# Changing a nanobody against a Salinibacter nucleic acid-binding protein

The target is a nucleic acid-binding protein from Salinibacter, or possibly one domain of it.

Target sequence: MNARPVAVYDANVLYPAQLRDLLLRLVMEDLVRPHWSDDIHDEWTRNVHSDRPNVTWDDLEYTRGEMDRAFSDARVEGHQGRLESLSLPDPTDRHVLAVAIHVGANYIVTFNLDDFPAAQLEPHGVKAIHPDGFASLLMDRDREEFIEAAAGHRGSLRKPPLSVNEYLDVLRNSGLEVTTQRLEEHRIRL

Starting nanobody, numbered sequentially along the chain: QVQLVESGGGLVQAGGSLRLSCAASGSISSNYYMGWYRQAPGKQRDFLAVIYSNDMTLYADSVKGRFTISRDNAKNTAYLQMNSLKVEDTAVYYCAAIRNGYNAPRYWGQGTQVTVSS

The two are predicted to dock like this:
């Protein structure tokens, strides 16, 4: 019995478009059960809008709507009642842990590991994990399915199409150093 | 500004062990993680291992099970314990400081030579 990892995607791993697309592709290939909330959506969309002047609110609202439509069980509500019982270095991150507890997640996927100390997460059975570590964990669990997901991801990028080298550079620049090095061994399948 | 200084390289027979150290001087903020890379002659620099602030580790497949990364925050030092060394492990080994967020290394050490003889 191979239960899929249950993971909350923090706003900072949804912020970069290419990393977001890969993480969602892994959900489409049934490698992970993802979760997020309106609080998480609000955070990443606000940050993209602030940082990328040519991305409109209409674009961002469309994208978050498509995520919720495609992954209808991912969006969590009702977690906010836990916020005051939680302690994290930054109180504005409590909502992410609250989502994780609410759904019984195994992981919070985040670049900001210091914001989720093990001492605060371990009582709830949750681990914070860097997106490269998470991708590598999924590849370890289901290597062939992961490679097929990455190949499908590259193949879906048509404006413009990316060569294998360009695709691997996109992943590397998205913070997936180890995963990219491991995929290099399988480049003819990408 | 951060300087990284590797030590512990040298000549070792195949099957042997070495422990590399990387001392960081200057201020290393919590915005950086430590990693190890290597470069064999005529090859690109390869990722080996990283240790994150929560002590989670990642390894390249080529060294998983043989190498162990660790750190001592009080000494501002990262370590790479290398066991069961093979001739193909011969390379210059580099310490790197990796910026929180996107994982591009920002600081490199000058490197330490590891040579594995048969």
């Amino acid at each position: 019995m191979n239960a899929r990892p249950v993971a909350v995607y923090d706003a900072n791993v949804l912020y970069p478009a290419q990393l977001r697309d890969l993480l969602l592709r892994l959900v489409m290939e049934d490698l992970v059960r993802p979760h997020w909330s309106d609080d998480i959506h609000d955070e990443w969309t606000r940050n993209v809008h602030s940082d990328r002047p040519n991305v409109t609110w209409d674009d961002l609202e469309y994208t978050r709507g498509e995520m919720d439509r495609a992954f209808s069980d991912a969006r969590v509500e009702g977690h906010q009642g836990r916020l005051e019982s939680l302690s994290l270095p930054d109180p504005t991150d409590r909502h992410v842990l609250a989502v994780a507890i609410h759904v019984g997640a195994n992981y919070i996927v985040t670049f900001n590991l210091d914001d989720f100390p093990a001492a605060q997460l371990e009582p709830h059975g949750v681990k914070a994990i860097h997106p490269d570590g998470f991708a590598s964990l999924l590849m370890d669990r289901d290597r062939e399915e992961f490679i097929e997901a990455a190949a499908g991801h590259r193949g879906s990028l048509r404006k413009p199409p990316l060569s294998v080298n360009e695709y691997l550079d996109v992943l590397r620049n998205s913070g997936l150093e180890v995963t990219t090095q491991r995929l290099e061994e399988h480049r003819i399948r990408l | 500004q951060v300087q990284l200084v590797e030590s512990g390289g040298g000549l070792v027979q195949a099957g042997g062990s070495l422990r590399l150290s990387c001392a960081a001087s200057g201020s290393i903020s919590s915005n950086y993680y430590m990693g190890w890379y290597r470069q064999a002659p005529g090859k690109q620099r390869d990722f080996l291992a990283v240790i994150y602030s929560n002590d989670m580790t990642l390894y390249a497949d080529s060294v998983k099970g043989r190498f162990t990364i660790s750190r001592d925050n009080a000494k501002n030092t990262a370590y790479l314990q290398m066991n069961s060394l093979k001739v193909e492990d011969t390379a210059v080994y580099y310490c790197a400081a990796i910026r929180n967020g996107y994982n591009a290394p920002r600081y490199w050490g000058q490197g330490t030579q590891v040579t594995v003889s048969s």

Nothing here is measured experimentally; all structures and effects on binding are computational predictions.

## Candidate 1: Leu58Asp

With Leu58Asp on the binder, predicted binding falls far below that of the parent, here the starting design. Leu58, in CDR2, packs against the target's Gly133 and Val178, whereas the aspartate variant cannot be placed with confidence. A carboxylate is probably a poor fit for this nonpolar patch, where it would shed water without finding a partner.

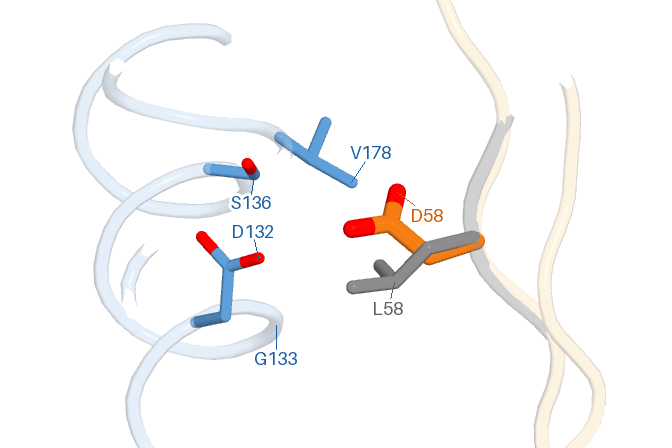
Leu58Asp laid onto the parent's pose near target Asp132, Gly133, Ser136 and Val178, with the old side chain gray, the new one orange and target residues blue. The close-ups each come from a single predicted structure, whose polar contacts are dashed; only those that persist from model to model count as bonds in the text.

## Candidate 2: Ser53Thr and Tyr102Pro

If the binder acquires Ser53Thr and Tyr102Pro, the complex is predicted to be more stable, and this becomes the parent. Thr53 in CDR2 keeps serine's hydrogen bond to target Asp114, and Pro102 in CDR3 takes over tyrosine's packing on target Pro16, Phe111 and Ser174.

The new contacts lie further along CDR3: Asn103 makes a backbone-to-backbone hydrogen bond with target Asn173, and Arg106 forms a salt bridge with target Glu177. Proline may hold the loop in a useful shape, but we cannot divide the credit between the changes.

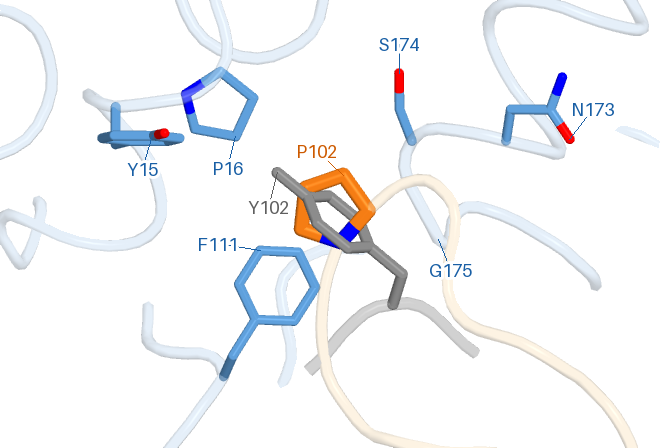
Tyr102Pro with target Pro16, Phe111, Asn173 and Ser174.

## Candidate 3: Tyr52Ile and Thr53Ile

Introducing Tyr52Ile and Thr53Ile sharply lowers the predicted affinity, and no reliable pose emerges. In the parent's CDR2, Tyr52 rests on target Leu113 and His130, while Thr53 hydrogen-bonds to target Asp114. The isoleucines remove a flat ring and a hydrogen-bonding hydroxyl together, and either loss could be responsible.

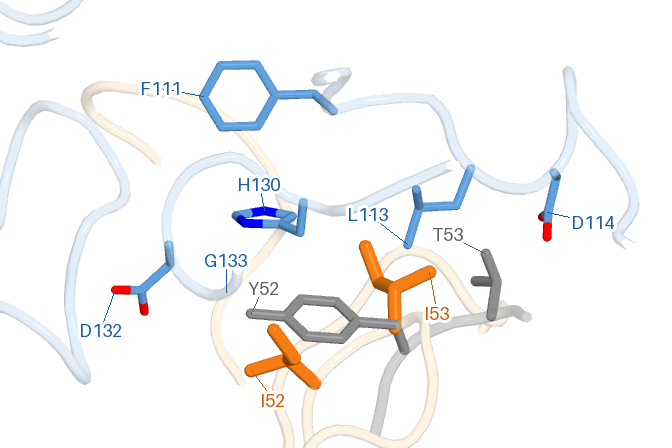
Tyr52Ile and Thr53Ile near target Leu113, Asp114 and His130.

## Candidate 4: Tyr52Gly

The predicted affinity with Tyr52Gly roughly equals that of the parent, which stays in place. Glycine gives up the packing on target Leu113 and His130, and the binder shifts. Its Tyr37 loses a hydrogen bond to target Glu177, while its Phe47 and Asn54 come away from target Val178 and Leu113, respectively.

In exchange, Tyr33 in CDR1 packs on target Asp132 and hydrogen-bonds to it and to the backbone of Gly175. The even result probably reflects this compensation, so it need not mean that position 52 is unimportant.

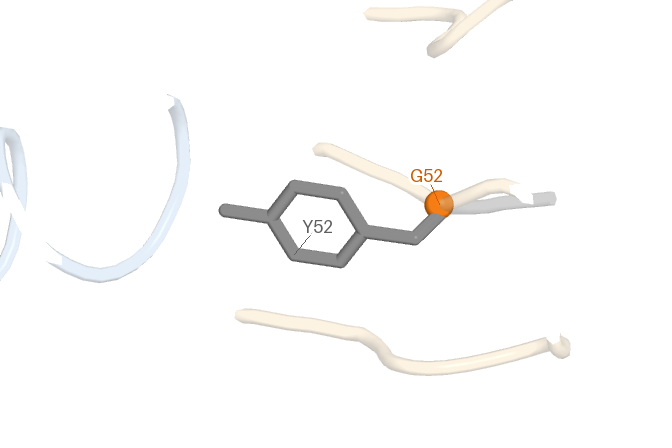
Tyr52Gly with the old binder laid onto the new pose, where no target residue is close enough to be drawn.

## Candidate 5: Tyr52Arg

Tyr52Arg on the binder takes predicted binding far below the parent's. The model finds no convincing arrangement to replace tyrosine's packing on target Leu113 and His130. Since even glycine is tolerated, losing the ring is unlikely to be the whole explanation. A long, charged side chain may be hard to accommodate here.

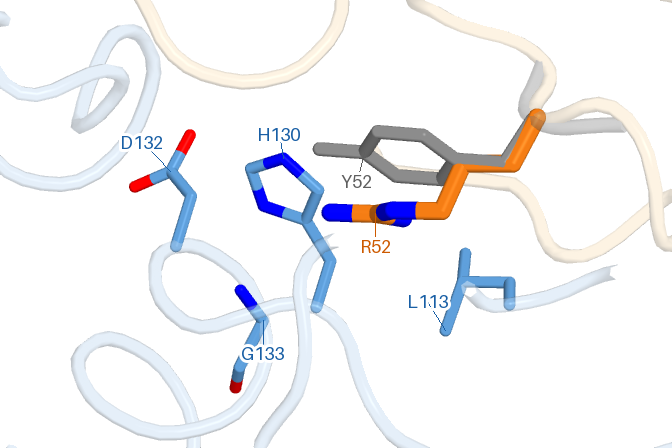
Tyr52Arg laid onto the parent's pose near target Leu113, His130, Asp132 and Gly133.

## Candidate 6: Tyr52Arg and Asn54His

Assuming the binder acquires Tyr52Arg and Asn54His, the modelled complex is much less stable. The parent's Asn54, in CDR2, packs on target Leu113 alongside Tyr52, but the variant has no dependable pose. Arginine alone already does this, so we learn only that His54 does not rescue it.

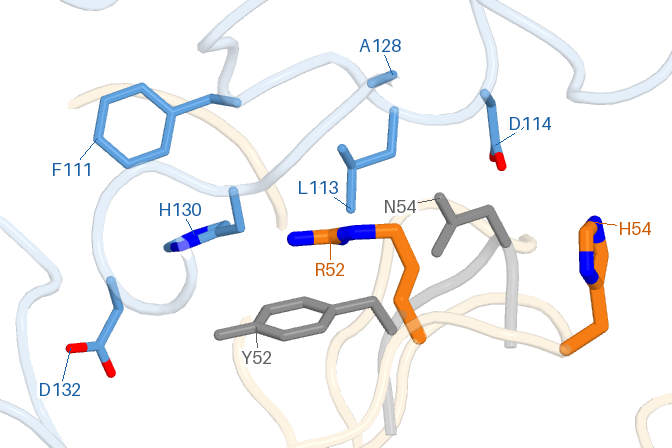
Tyr52Arg and Asn54His laid onto the parent's pose near target Leu113, Asp114, Ala128 and His130.

## Candidate 7: Tyr52Phe

Introducing Tyr52Phe raises the predicted affinity, and this candidate becomes the parent. The ring keeps target His130 but leaves Leu113 to pack on Asp132 and Gly133. Binder Tyr33 again engages target Asp132 and the Gly175 backbone, while binder Tyr37 loses its hydrogen bond to target Glu177 and binder Leu58 leaves target Val178.

Only a hydroxyl has gone. My inference is that its removal lets the binder settle so that Tyr33 engages, as with glycine, while still providing a ring to pack against the target.

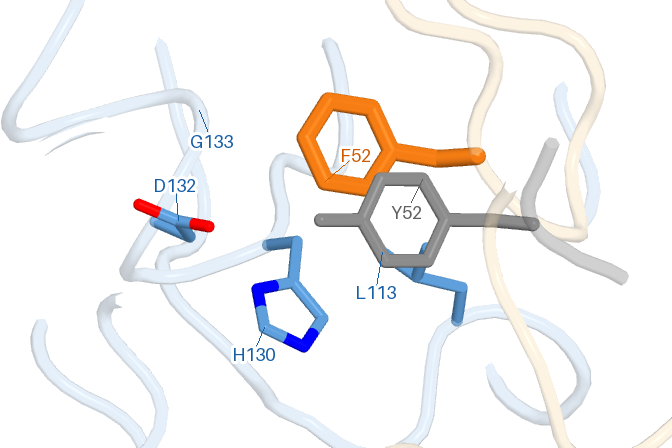
Tyr52Phe with target Leu113, His130, Asp132 and Gly133.

## Candidate 8: Ile98Arg and Pro102Ala

The affinity predicted for Ile98Arg with Pro102Ala trails the parent's by a wide margin. In the parent's CDR3, Ile98 packs on target Glu177, and Pro102 on target Pro16, Phe111 and Ser174. One might expect arginine to pair with the glutamate, but no trustworthy pose appears. Crowding at 98 or a looser loop at 102 could each account for that.

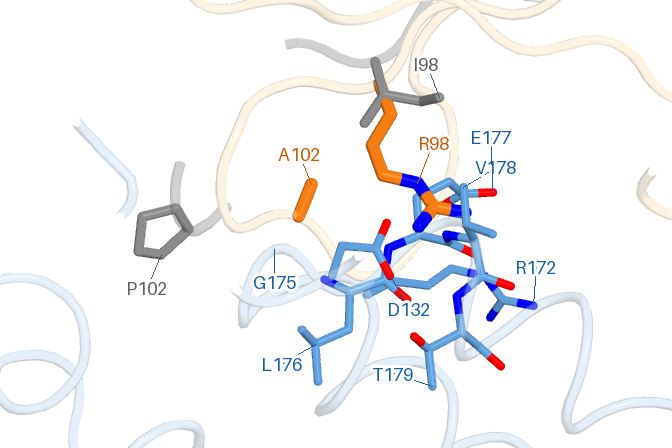
Ile98Arg and Pro102Ala laid onto the parent's pose near target Asp132, Arg172, Gly175 and Glu177.

## Candidate 9: Phe52His and Asn100Phe

With Phe52His and Asn100Phe on the binder, computed binding drops steeply, and the placement becomes uncertain. The parent's Asn100, in CDR3, packs on target Phe111 and hydrogen-bonds to its backbone and to target His130. A phenylalanine side chain cannot make those bonds. Histidine also puts a smaller, more polar ring where Phe52 meets target His130, Asp132 and Gly133, so either change may be at fault.

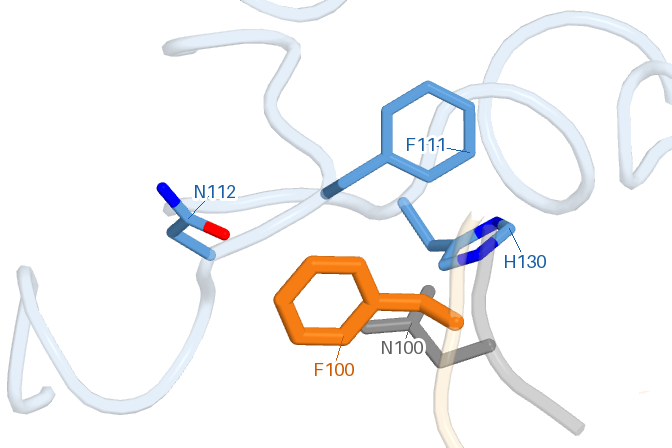
Asn100Phe with target Phe111, Asn112 and His130.

## Candidate 10: Phe52Gly and Pro102Val

If the binder takes on Phe52Gly and Pro102Val, the complex is expected to be far less stable. The ring against target His130 and the proline against target Phe111 both go, and no pose is well supported. Gly52 was tolerated earlier with Pro102 present, which casts suspicion on valine. However, this parent sets a higher bar, and valine is not tested alone.

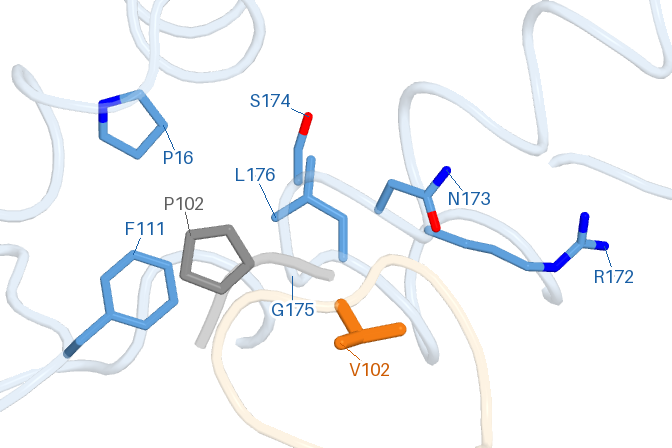
Pro102Val laid onto the parent's pose near target Pro16, Phe111, Asn173 and Ser174.

## Candidate 11: Phe52Trp and Leu58Lys

Introducing Phe52Trp and Leu58Lys greatly reduces the predicted affinity and leaves the docking unresolved. Phe52 and Leu58 both lie against target Gly133, where the lack of a side chain lets the binder approach the helix closely. Tryptophan may be too large, and lysine, like aspartate before it, brings charge to a packing position. Their effects cannot be separated.

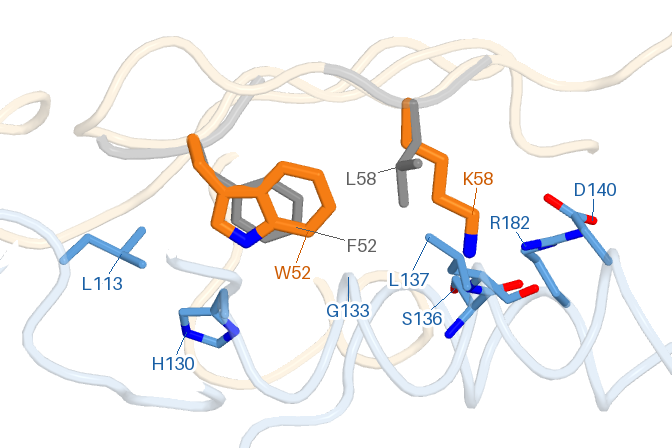
Phe52Trp and Leu58Lys laid onto the parent's pose near target His130, Gly133, Ser136 and Leu137.

## Candidate 12: Gly101Tyr

The modelled affinity with Gly101Tyr falls well short of the parent's. Gly101 in CDR3 only grazes target Phe111, His130 and Gly175, and tyrosine merely brushes Phe111 and Asn112. Meanwhile, binder Tyr33 loses its hold on target Asp132 and Gly175.

New packing, of binder Phe47 on target Gln181 and binder Leu58 on target Ser136 and Val178, does not make up for it. Glycine's small size or backbone freedom probably allows the fit that Tyr33 needs.

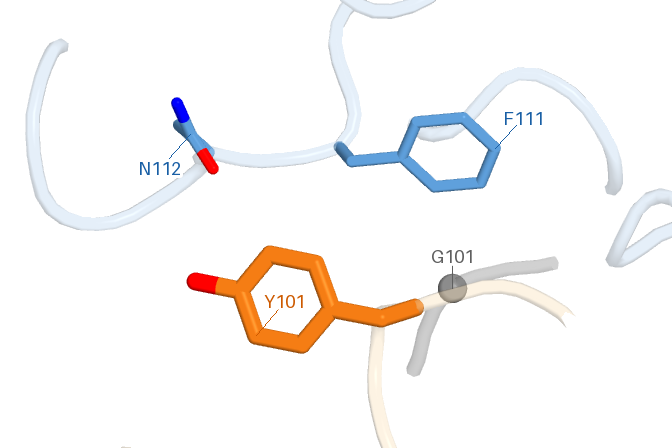
Gly101Tyr with target Phe111 and Asn112.

## Candidate 13: Arg106Thr

Arg106Thr on the binder lifts predicted binding above the parent's, and is carried forward. Arg106, in CDR3, forms a salt bridge with target Glu177 but also presses against target Arg172, which carries the same charge. Threonine makes only light contact with Glu177. Relief from that repulsion plausibly outweighs the lost bridge, a reminder to judge an ion pair together with its neighbors.

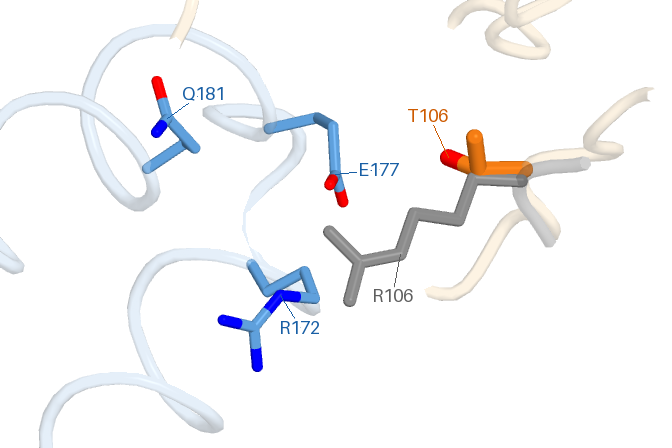
Arg106Thr with target Arg172, Glu177 and Gln181.

## Candidate 14: Met56Phe and Arg99Gly

Assuming the binder acquires Met56Phe and Arg99Gly, the computed complex is more stable, giving a new parent. In CDR2, Met56 packs on target Lys127 and Ile129, and phenylalanine retains only Ile129. Position 99 in CDR3 has no lasting target contact before or after.

Elsewhere, binder Leu58 gains packing on target Leu137, and binder Asn100 stops packing on target Phe111. Better nonpolar fit or a freer CDR3 might help, but the contacts do not clearly explain the gain or assign it to either change.

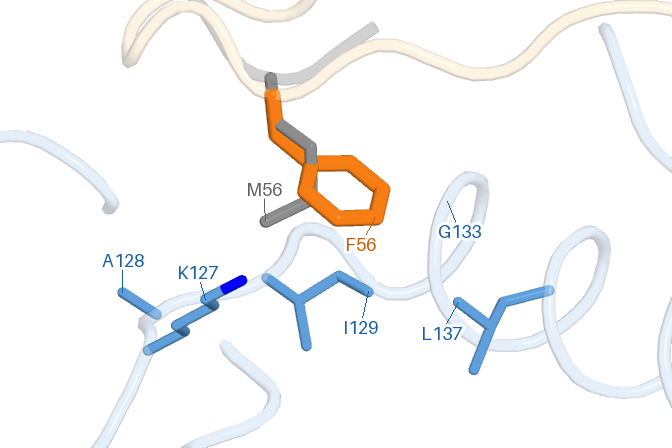
Met56Phe with target Lys127, Ile129, Gly133 and Leu137.

## Candidate 15: Phe52Leu

Introducing Phe52Leu causes a large fall in predicted affinity. Leucine still reaches target His130 but no longer covers Asp132 or Gly133, and framework Arg45 of the binder loses its backbone hydrogen bond to target Gln181. Both side chains are hydrophobic, so the ring's flat shape and reach appear to matter.

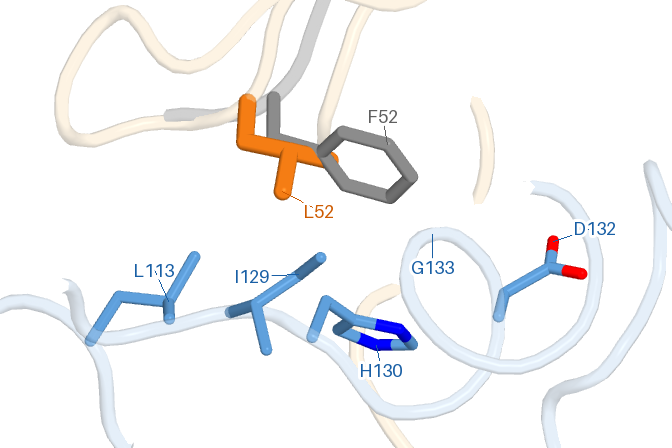
Phe52Leu with target His130, Asp132 and Gly133.

## Candidate 16: Tyr33Pro

The affinity expected from Tyr33Pro trails that of the parent. Tyr33 packs on target His130 and Asp132 and hydrogen-bonds to Asp132 and the Gly175 backbone, whereas proline makes no persistent contact.

The losses spread: binder Leu58 leaves target Leu137, binder Pro102 leaves target Ser174, and binder Asn100 loses its bond to the target's Phe111 backbone. Tyr33 seems to help seat the other loops, although proline may also distort CDR1.

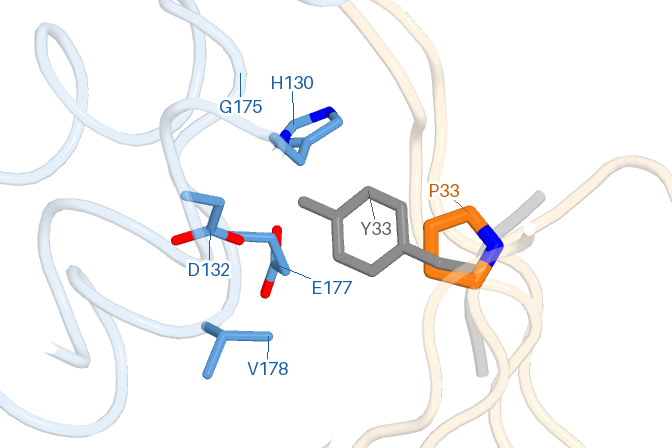
Tyr33Pro with target His130, Asp132 and Gly175.

## Candidate 17: Asn54Ser

With Asn54Ser on the binder, predicted binding is down relative to the parent. Serine preserves the packing on target Leu113 but loses asparagine's hydrogen bond to the backbone of target Ala128, probably because it is too short to reach.

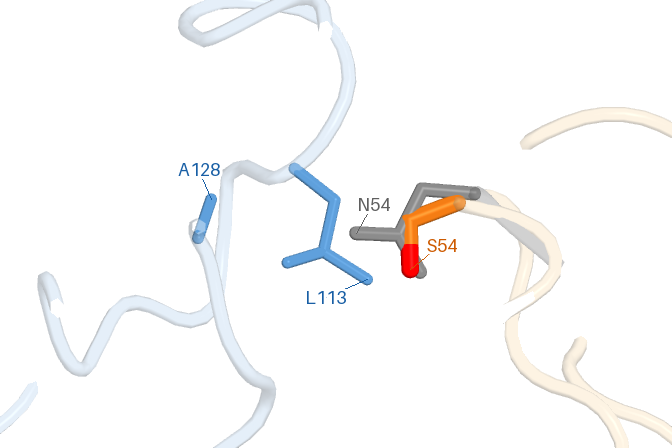
Asn54Ser with target Leu113 and Ala128.

## The final design

The best design is candidate 14, which carries Tyr52Phe, Ser53Thr, Met56Phe, Arg99Gly, Tyr102Pro and Arg106Thr. Its interface is modelled with confidence, and it is predicted to bind far better than the starting nanobody.

Final sequence: QVQLVESGGGLVQAGGSLRLSCAASGSISSNYYMGWYRQAPGKQRDFLAVIFTNDFTLYADSVKGRFTISRDNAKNTAYLQMNSLKVEDTAVYYCAAIGNGPNAPTYWGQGTQVTVSS

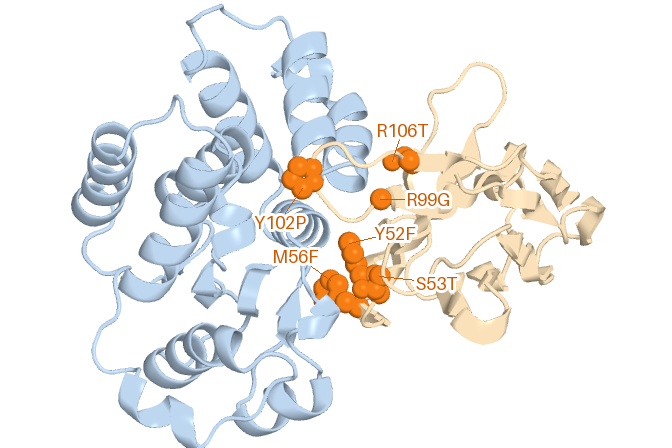
The final complex, with the target pale blue, the binder pale orange and side chains that differ from the start as orange spheres.

## What this target wants from a binder

The predictions favor a pair of aromatic residues around target His130 and Asp132: binder Phe52 for flat packing, and Tyr33 for packing and hydrogen bonds. In CDR2 they also favor nonpolar Leu58 against target Gly133 and Leu137, and an asparagine at 54 that reaches the target's Ala128 backbone. Phe56 covers target Ile129, though its benefit is not isolated.

In CDR3, the favored design keeps glycine at 101 and a small, neutral residue at 106, near target Arg172. Its Ile98 packs on target Glu177, Asn100 hydrogen-bonds to target Phe111 and His130, and Pro102 packs on target Phe111 and Ser174, although these positions are only changed in combinations. The framework adds packing through Tyr37 and Phe47 on the target helix bearing Val178 and Gln181.

The predictions argue against arginine or leucine at binder position 52, charge at 58, a bulky ring at 101, proline at 33, serine at 54, and a positive charge at 106, even when it offers a salt bridge.